Biochemist: How does a nanobody hold a surface where greasy side chains sit beside charged ones, which are costly to strip of water? The target is an anti-sigma factor antagonist from Rhodospirillales.

Target sequence: MDFKTTNTGDATEVGMTGRLEFTDHDRLRDIVELLETPGMRRFIIEMSGLEFIDSAGLGMLLILQEEAETRNIKMIVRCPPGDVRRSIDLARLGEILTLEA

Starting nanobody: QVQLVESGGGLVQAGGSLRLSCAVSGRTFGLLTVGWFRQAPGKEREFVAGISWDGGSTYVADSAKGRFTISRDNAKNSVYLQMDSLKPEDTALYYCAAAYLLPLSGITIGDGYPYWGQGTQVTVSS

Here is the predicted structure of the unmutated complex.
Amino acid sequence: MDFKTTNTGDATEVGMTGRLEFTDHDRLRDIVELLETPGMRRFIIEMSGLEFIDSAGLGMLLILQEEAETRNIKMIVRCPPGDVRRSIDLARLGEILTLEA
Amino acid sequence: QVQLVESGGGLVQAGGSLRLSCAVSGRTFGLLTVGWFRQAPGKEREFVAGISWDGGSTYVADSAKGRFTISRDNAKNSVYLQMDSLKPEDTALYYCAAAYLLPLSGITIGDGYPYWGQGTQVTVSS
């Protein structure tokens, strides 16, 4: 998985591309470190460029959610209809995550 | 915020038994795979046993196979390591670790676990 960061005001957007899988746990650390940015209030995970997610990848979204909550940062997951969105829905993560299309 | 607290360690004679407990905070316990790791002085941390988040799959390292049993109690948000036929070689600091939705294929890999307890000491005397 690759990602690009865009900062706008008090929001940071992380655009993900490729595949989010177990082997990405090192890349997850880099994304968690972004939550240390001073003044951040919103953290946006843009998944429209992501082609695949496995169970470990879904677990990584939950890690990000908890890290954001600890810092009083609102995390928003943008995920359009598709295979990745269906995986999120099958795991019922919409009860924990804030999902947008 | 996942927090893990180990208990049940102590001093026991060779051939004896101990039961370690890992209490996990929060409402997300049912999404957590839990593993037990141990580290003896001067040695690298090693996997001991793990149980998948769905509760249907367990894996026990060869060094503990037939002697240690891992189980979970979702009502108590706890994972247990029953250790029987203990040997002096089992002396170590025992840690529980947790990861969201970690599959069996990654269960032995410590770097896949973001949450760790502080550890409980097990000492097996001859």
């Amino acid at each position: 998985m690759d990602f690009k960061t865009t900062n706008t005001g008090d929001a940071t957007e992380v655009g993900m591309t490729g595949r989010l899988e177990f082997t990405d746990h090192d890349r997850l650390r880099d994304i968690v470190e972004l939550l240390e940015t001073p003044g951040m209030r919103r953290f946006i995970i843009e998944m429209s460029g992501l082609e695949f997610i496995d169970s470990a990848g879904l677990g990584m979204l939950l890690i990000l959610q908890e890290e954001a909550e600890t810092r009083n940062i609102k995390m928003i997951v943008r995920c359009p209809p598709g295979d990745v969105r269906r995986s999120i829905d099958l795991a019922r993560l919409g009860e924990i995550l804030t999902l947008e299309a | 915020q996942v927090q893990l607290v180990e208990s049940g360690g102590g001093l026991v004679q060779a051939g004896g038994s101990l039961r370690l407990s890992c209490a996990v905070s929060g409402r997300t316990f049912g999404l957590l795979t839990v593993g037990w790791f141990r580290q003896a002085p001067g040695k690298e941390r090693e996997f001991v046993a793990g149980i998948s988040w769905d509760g249907g799959s367990t894996y026990v390292a060869d060094s503990a196979k037939g002697r240690f049993t891992i189980s979970r109690d979702n009502a108590k948000n706890s994972v247990y390591l029953q250790m029987d036929s203990l040997k002096p070689e089992d002396t170590a600091l025992y840690y529980c670790a947790a990861a969201y939705l970690l599959p069996l294929s990654g269960i032995t890999i410590g770097d896949g676990y973001p949450y760790w307890g502080q550890g409980t000491q097990v000492t097996v005397s001859s």

Structural biologist: Every structure and every shift in binding here comes from computation, not measurement. Numbering runs sequentially along each chain, without an antibody scheme. At the start, the nanobody's CDR3 loop covers target Phe22 and a helical stretch from Ser55 to Glu66, while its first two residues hydrogen-bond to that glutamate through their backbone.

Biochemist: The first step is L31F, in CDR1, where the leucine only grazes target Leu62 and Ile96. What happens?

Structural biologist: It is a predicted gain and becomes the running best. Phe31 rests against target Leu62, Arg92, Leu93 and Ile96, so the ring probably fills space that leucine leaves open. Nanobody Arg27 also gains hydrogen bonds to the target backbone, although Tyr100 and Leu101 lose theirs to target Glu66 and Ser55.

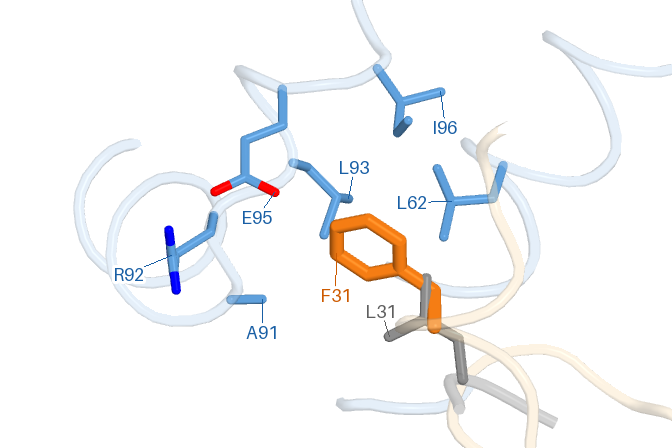
L31F, with the old side chain gray, the new one orange, and target residues including Leu62, Leu93 and Ile96 blue. Only one of the repeated predictions is pictured each time, with dashes for its possible hydrogen bonds; some don't hold up in repeat predictions, and the text doesn't count them.

Biochemist: What about F31Y/Y100I/Y115R? Phe31 has those contacts, Tyr100 lies on target Gly59, Leu62 and Ile63, and Tyr115 brushes target Ile63 and Glu66.

Structural biologist: A large predicted loss, so the running best stands. The variant cannot be placed reliably on the target, and with three aromatics altered together, no single edit takes the blame.

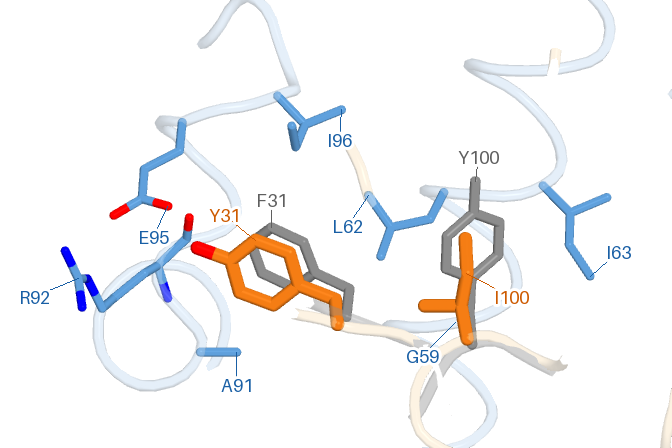
F31Y and Y100I laid onto the earlier pose, near target Leu62, Ile63 and Ile96.

Biochemist: R27K keeps the charge. Arg27 forms a salt bridge with target Glu69, hydrogen-bonds to the backbone of Glu95 and Ile96, and leans on Ile96.

Structural biologist: It is predicted to impair binding and is dropped. Lys27 only skims target Glu69 and Ile96, although nanobody Leu101 regains its bond to Ser55. Arginine's broad guanidinium group can probably span several partners where a single amine cannot.

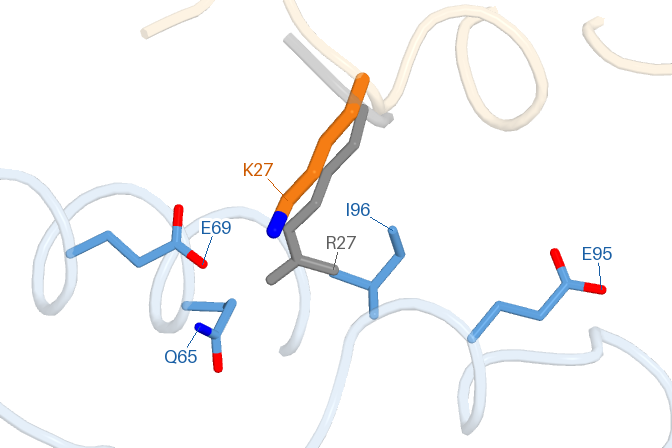
R27K beside target Glu69, Glu95 and Ile96.

Biochemist: And Y100V, replacing the ring over target Gly59, Leu62 and Ile63?

Structural biologist: The predicted loss is large, and Tyr100 stays. No dependable pose emerges, so contacts cannot explain it. Valine branches close to the backbone and may fit poorly here while also giving up the ring's packing.

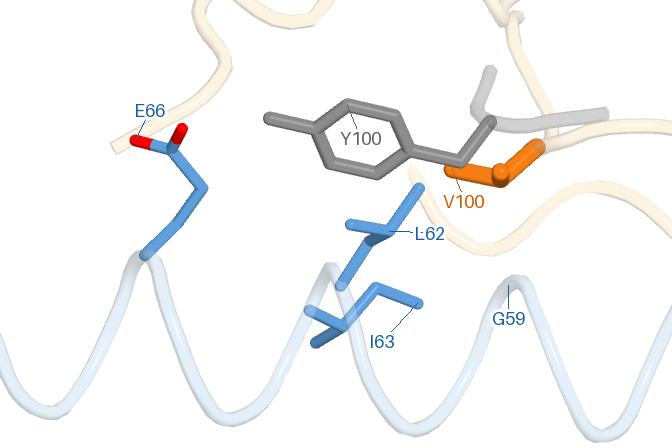
Y100V near target Gly59, Leu62 and Ile63.

Biochemist: F31I puts another hydrophobic side chain where the ring meets target Leu62, Arg92, Leu93 and Ile96. How does it fare?

Structural biologist: It is predicted to impair binding greatly and is discarded. Ile31 hardly reaches target Leu62 and Ile96. Nanobody Arg27 and Val2 lose hydrogen bonds, while Tyr100 and Leu101 recover theirs. Being greasy seems insufficient without the ring's reach and shape.

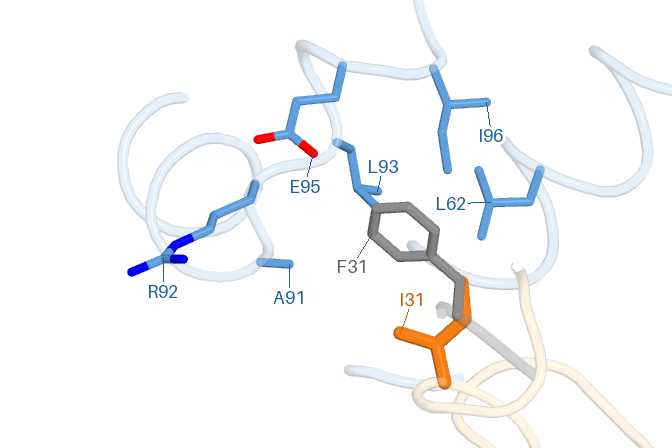
F31I among target Leu62, Arg92, Leu93 and Ile96.

Biochemist: Next is R27K/F31T/L101I/Y115W. Arg27 pairs with target Glu69, Phe31 covers the patch around Leu93, Leu101 meets target Leu58, and Tyr115 lightly touches Ile63 and Glu66.

Structural biologist: This step brings a large predicted loss, and nothing is kept. Its pose is too uncertain to read. R27K is unfavorable alone and threonine removes the ring at 31, so both plausibly contribute.

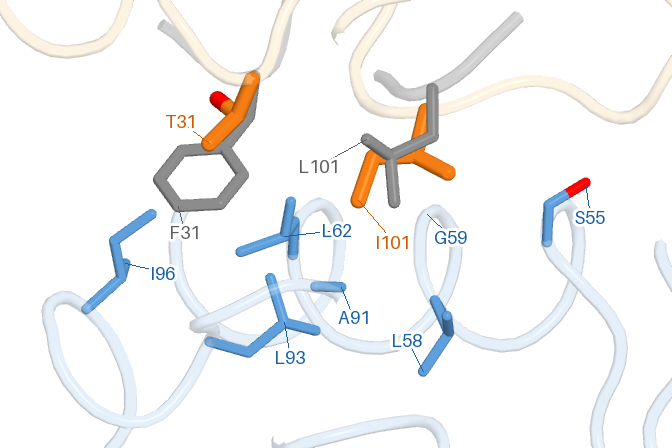
L101I and F31T with target Leu58, Leu62, Leu93 and Ile96.

Biochemist: What of T28L/Y100R/L101M/P103L? Thr28 sits on target Ile96, Tyr100 on Gly59, Leu62 and Ile63, and Leu101 on Leu58, while Pro103 just reaches Ser55.

Structural biologist: Together they are predicted to impair binding severely, leaving the running best unchanged. There is no trustworthy complex to inspect. A charge at 100, facing nonpolar helix surface, could be costly, but this step does not isolate it.

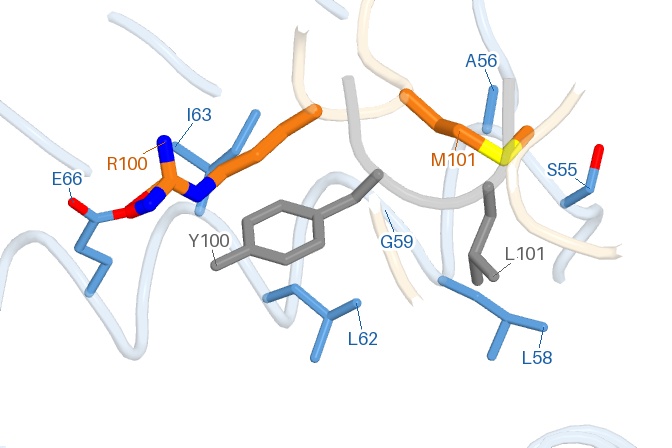
Y100R and L101M near target Leu58, Gly59, Leu62 and Ile63.

Biochemist: Then R27Q/F31Y/Y100M/L101N, at the residues that meet target Glu69, Leu93, Ile63 and Leu58, respectively, among others?

Structural biologist: The set is rejected with a large predicted loss, and its placement is unresolved. Removing a charge partner and adding polar groups at greasy contacts might both hurt. Tyr31 appears only alongside other edits, so its own effect is unknown.

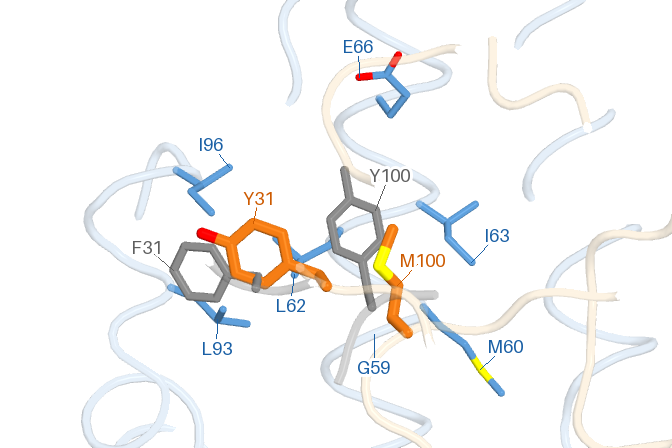
F31Y and Y100M beside target Leu62, Ile63, Leu93 and Ile96.

Biochemist: F31R offers a long, charged side chain in place of the ring on target Leu62, Arg92, Leu93 and Ile96. What follows?

Structural biologist: A large predicted loss, so Phe31 remains. Arg31 forms a salt bridge with target Glu95, hydrogen-bonds to the Ala91 backbone and touches Ile96. However, packing against both target leucines goes, as does nanobody Arg27's hold on Glu95 and Ile96. New polar bonds apparently do not repay those losses.

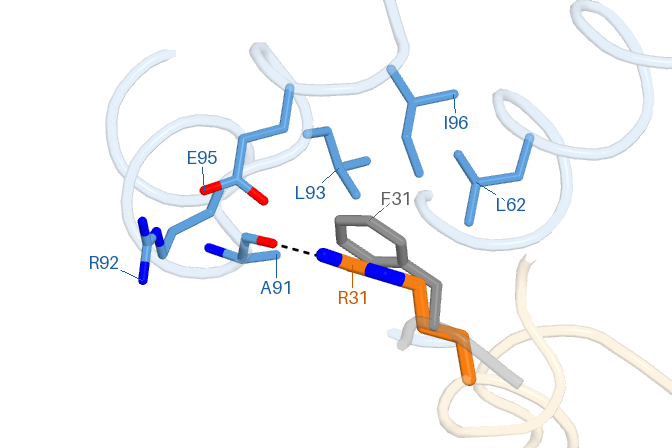
F31R with target Ala91, Glu95 and Ile96.

Biochemist: Y115A trims a side chain that only brushes target Ile63 and Glu66. Does it matter?

Structural biologist: It is predicted to impair binding sharply and is not kept. Ala115 has no lasting target contact, and nanobody Arg27 loses its bond to the Ile96 backbone. That hardly explains the size of the effect; perhaps the tyrosine supports the shape of CDR3.

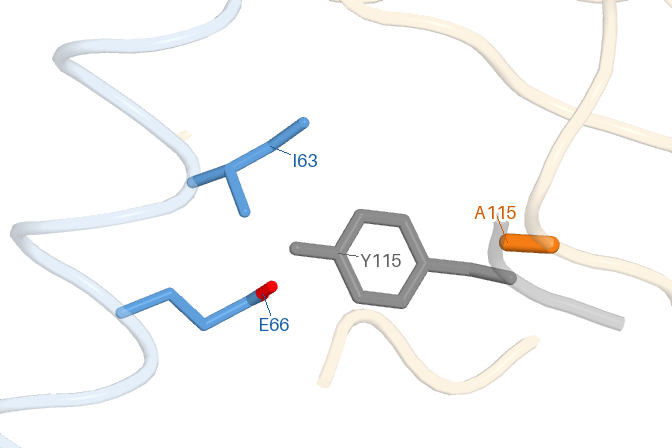
Y115A opposite target Ile63 and Glu66.

Biochemist: Now T28Y/T33S/Y100G/G106Y. Thr28 contacts target Ile96 and Tyr100 covers Gly59, Leu62 and Ile63, whereas nanobody Thr33 and Gly106 have no regular partner.

Structural biologist: This is a predicted gain, and all four edits join Phe31 in the running best. Tyr28 lies against target Leu62, Glu66 and Ile96 and hydrogen-bonds to Glu69. Nanobody Tyr106 and Leu102 meet target Phe22, Gly100 skims the helix, and Ser33 makes no stable contact. Leu101 regains its backbone bond to target Ser55, while Arg27 keeps only its salt bridge. The new rings may offset the lost one, and glycine may let the loop settle as valine cannot, but the credit belongs to the set.

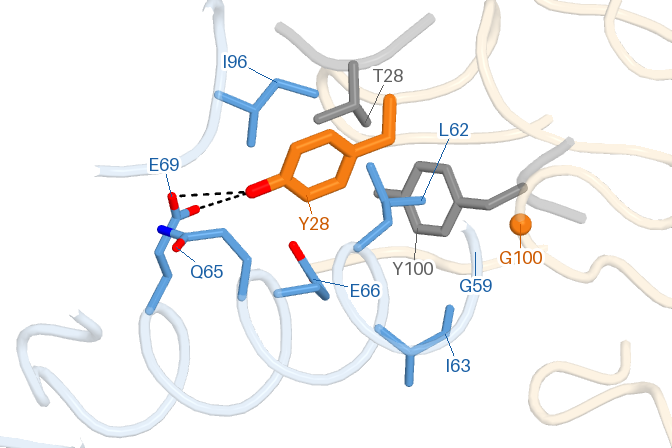
Y100G and T28Y along target Gly59, Leu62, Glu66, Glu69 and Ile96.

Biochemist: How about D111L, where the aspartate rests against target His25?

Structural biologist: It gives a predicted loss and is set aside. Leu111 still meets His25 and even adds a backbone hydrogen bond to target Arg29, so the contacts do not account for the result. An acid may simply suit that histidine and arginine neighborhood better.

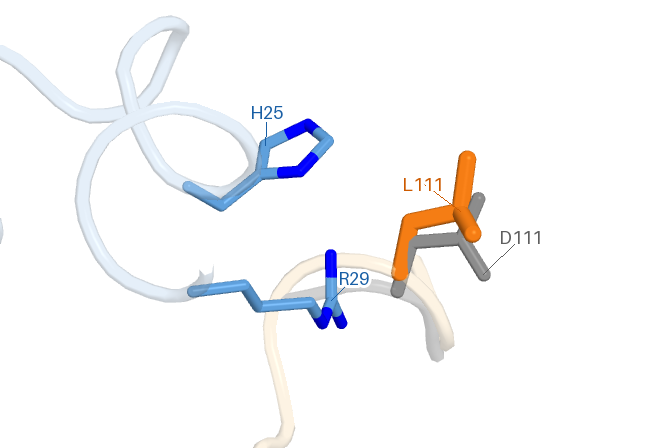
D111L next to target His25 and Arg29.

Biochemist: Y28N swaps in a small amide for the ring that touches target Leu62, Glu66 and Ile96 and bonds to Glu69. What is the effect?

Structural biologist: The edit is predicted to impair binding greatly, so Tyr28 stays. Asn28 makes only glancing contact with target Glu66 and Ile96, the Glu69 bond disappears, and nanobody Val2 loses its bond to Glu66. Tyrosine probably matters because it both covers the surface and carries a hydroxyl far enough to reach the acid.

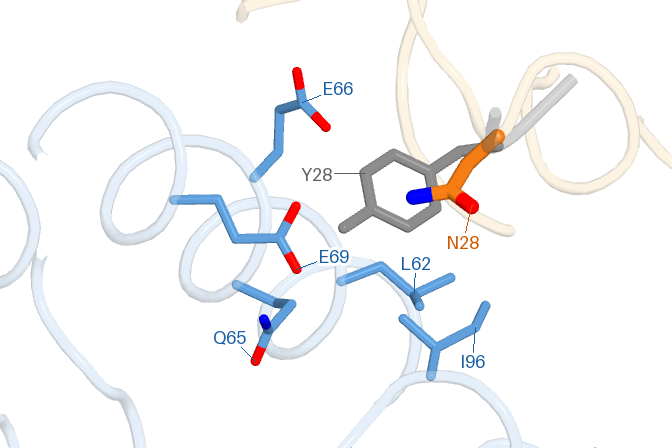
Y28N near target Leu62, Glu66, Glu69 and Ile96.

Biochemist: And R27K/Y28K/L101F? Arg27 and Tyr28 both engage target Glu69, while Leu101 lies on Ser55 and Gly59, with a backbone bond to the serine.

Structural biologist: A large predicted loss keeps these out of the running best. No convincing binding arrangement appears. Losing Tyr28 is a likely contributor, given the previous step, though the other edits may add to it.

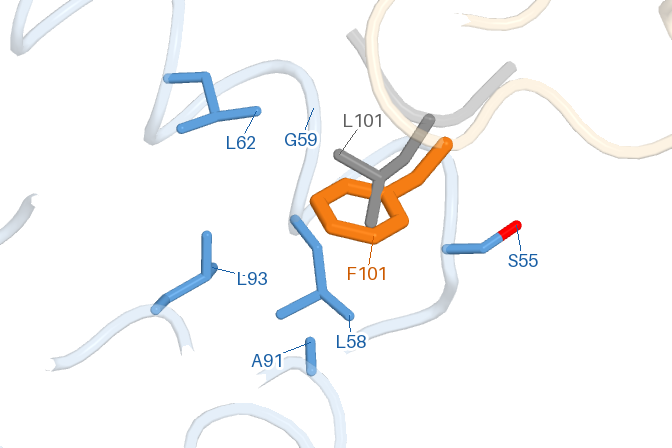
L101F beside target Ser55, Leu58 and Gly59.

Biochemist: S52T/T108S/D111E makes three conservative swaps. Only Asp111 consistently touches the target, at His25.

Structural biologist: The combination is predicted to improve binding and becomes the running best. Glu111 still rests on target His25, and nanobody Thr52 and Ser108 find no steady partner, so the contacts leave the gain unexplained. A longer acid or subtle changes in loop shape could be responsible.

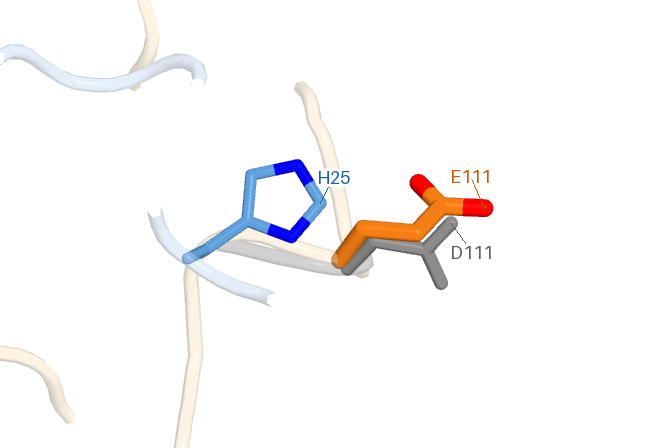
D111E against target His25.

Biochemist: What about G100Y/L101F/Y106L/E111T? Gly100 skims the target helix, Leu101 bonds to Ser55 and meets Leu58 and Gly59, Tyr106 touches target Phe22, and Glu111 touches His25.

Structural biologist: The result is a large predicted loss, and none is retained. Tyr100 again covers the helix and bonds to target Glu66, Phe101 extends to Ala91 and Leu93, and Leu106 keeps contact with Phe22. But Thr111 leaves His25, and nanobody Gln1 and Val2 lose their bonds to Glu66. Added bulk may shift the nanobody, enriching local contacts at the expense of others.

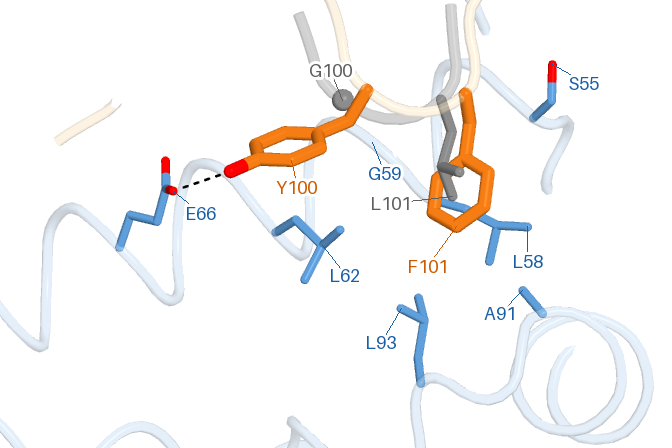
L101F and G100Y with target Leu58, Leu62, Glu66 and Leu93.

Biochemist: Which design is best overall?

Structural biologist: The one carrying T28Y/L31F/T33S/S52T/Y100G/G106Y/T108S/D111E, a large predicted gain over the start, with a confidently modelled interface.

Final nanobody: QVQLVESGGGLVQAGGSLRLSCAVSGRYFGFLSVGWFRQAPGKEREFVAGITWDGGSTYVADSAKGRFTISRDNAKNSVYLQMDSLKPEDTALYYCAAAGLLPLSYISIGEGYPYWGQGTQVTVSS

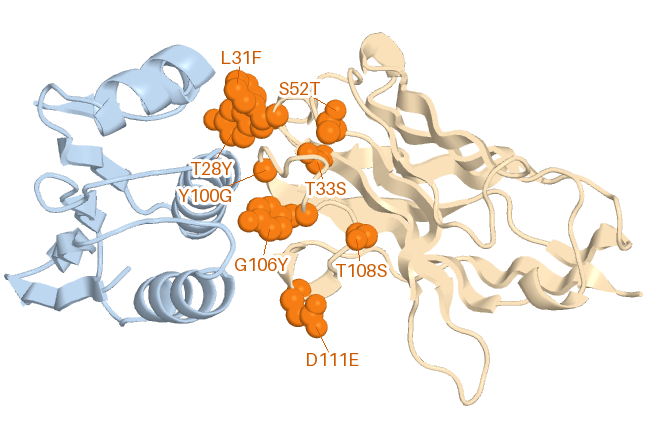
The final complex, with the target pale blue, the nanobody pale orange, and side chains that differ from the start as orange spheres.

Biochemist: So what does this target want from a binder?

Structural biologist: The predictions favor two aromatics in CDR1: Phe31 on target Leu62, Leu93 and Ile96, and Tyr28 on the same patch with its hydroxyl reaching Glu69. They also favor Arg27 as that glutamate's charge partner, and Tyr115, which finally rests on target Ile63 and bonds to Glu67. Single edits support all four choices.

The rest relies more on contacts and combined edits. Nanobody Leu101 meets target Leu58 and Gly59 and bonds to Ser55; Leu102, Tyr106 and Ile109 gather around target Phe22; an acid at 111 faces His25; and the amino-terminal backbone holds Glu66. Position 100 accepts glycine in this setting, whereas valine alone is disfavored.

The predictions argue against isoleucine or arginine at 31, lysine at 27, leucine at 111 and small residues at 28 or 115, and against trading well-fitted aromatic packing for extra polar bonds.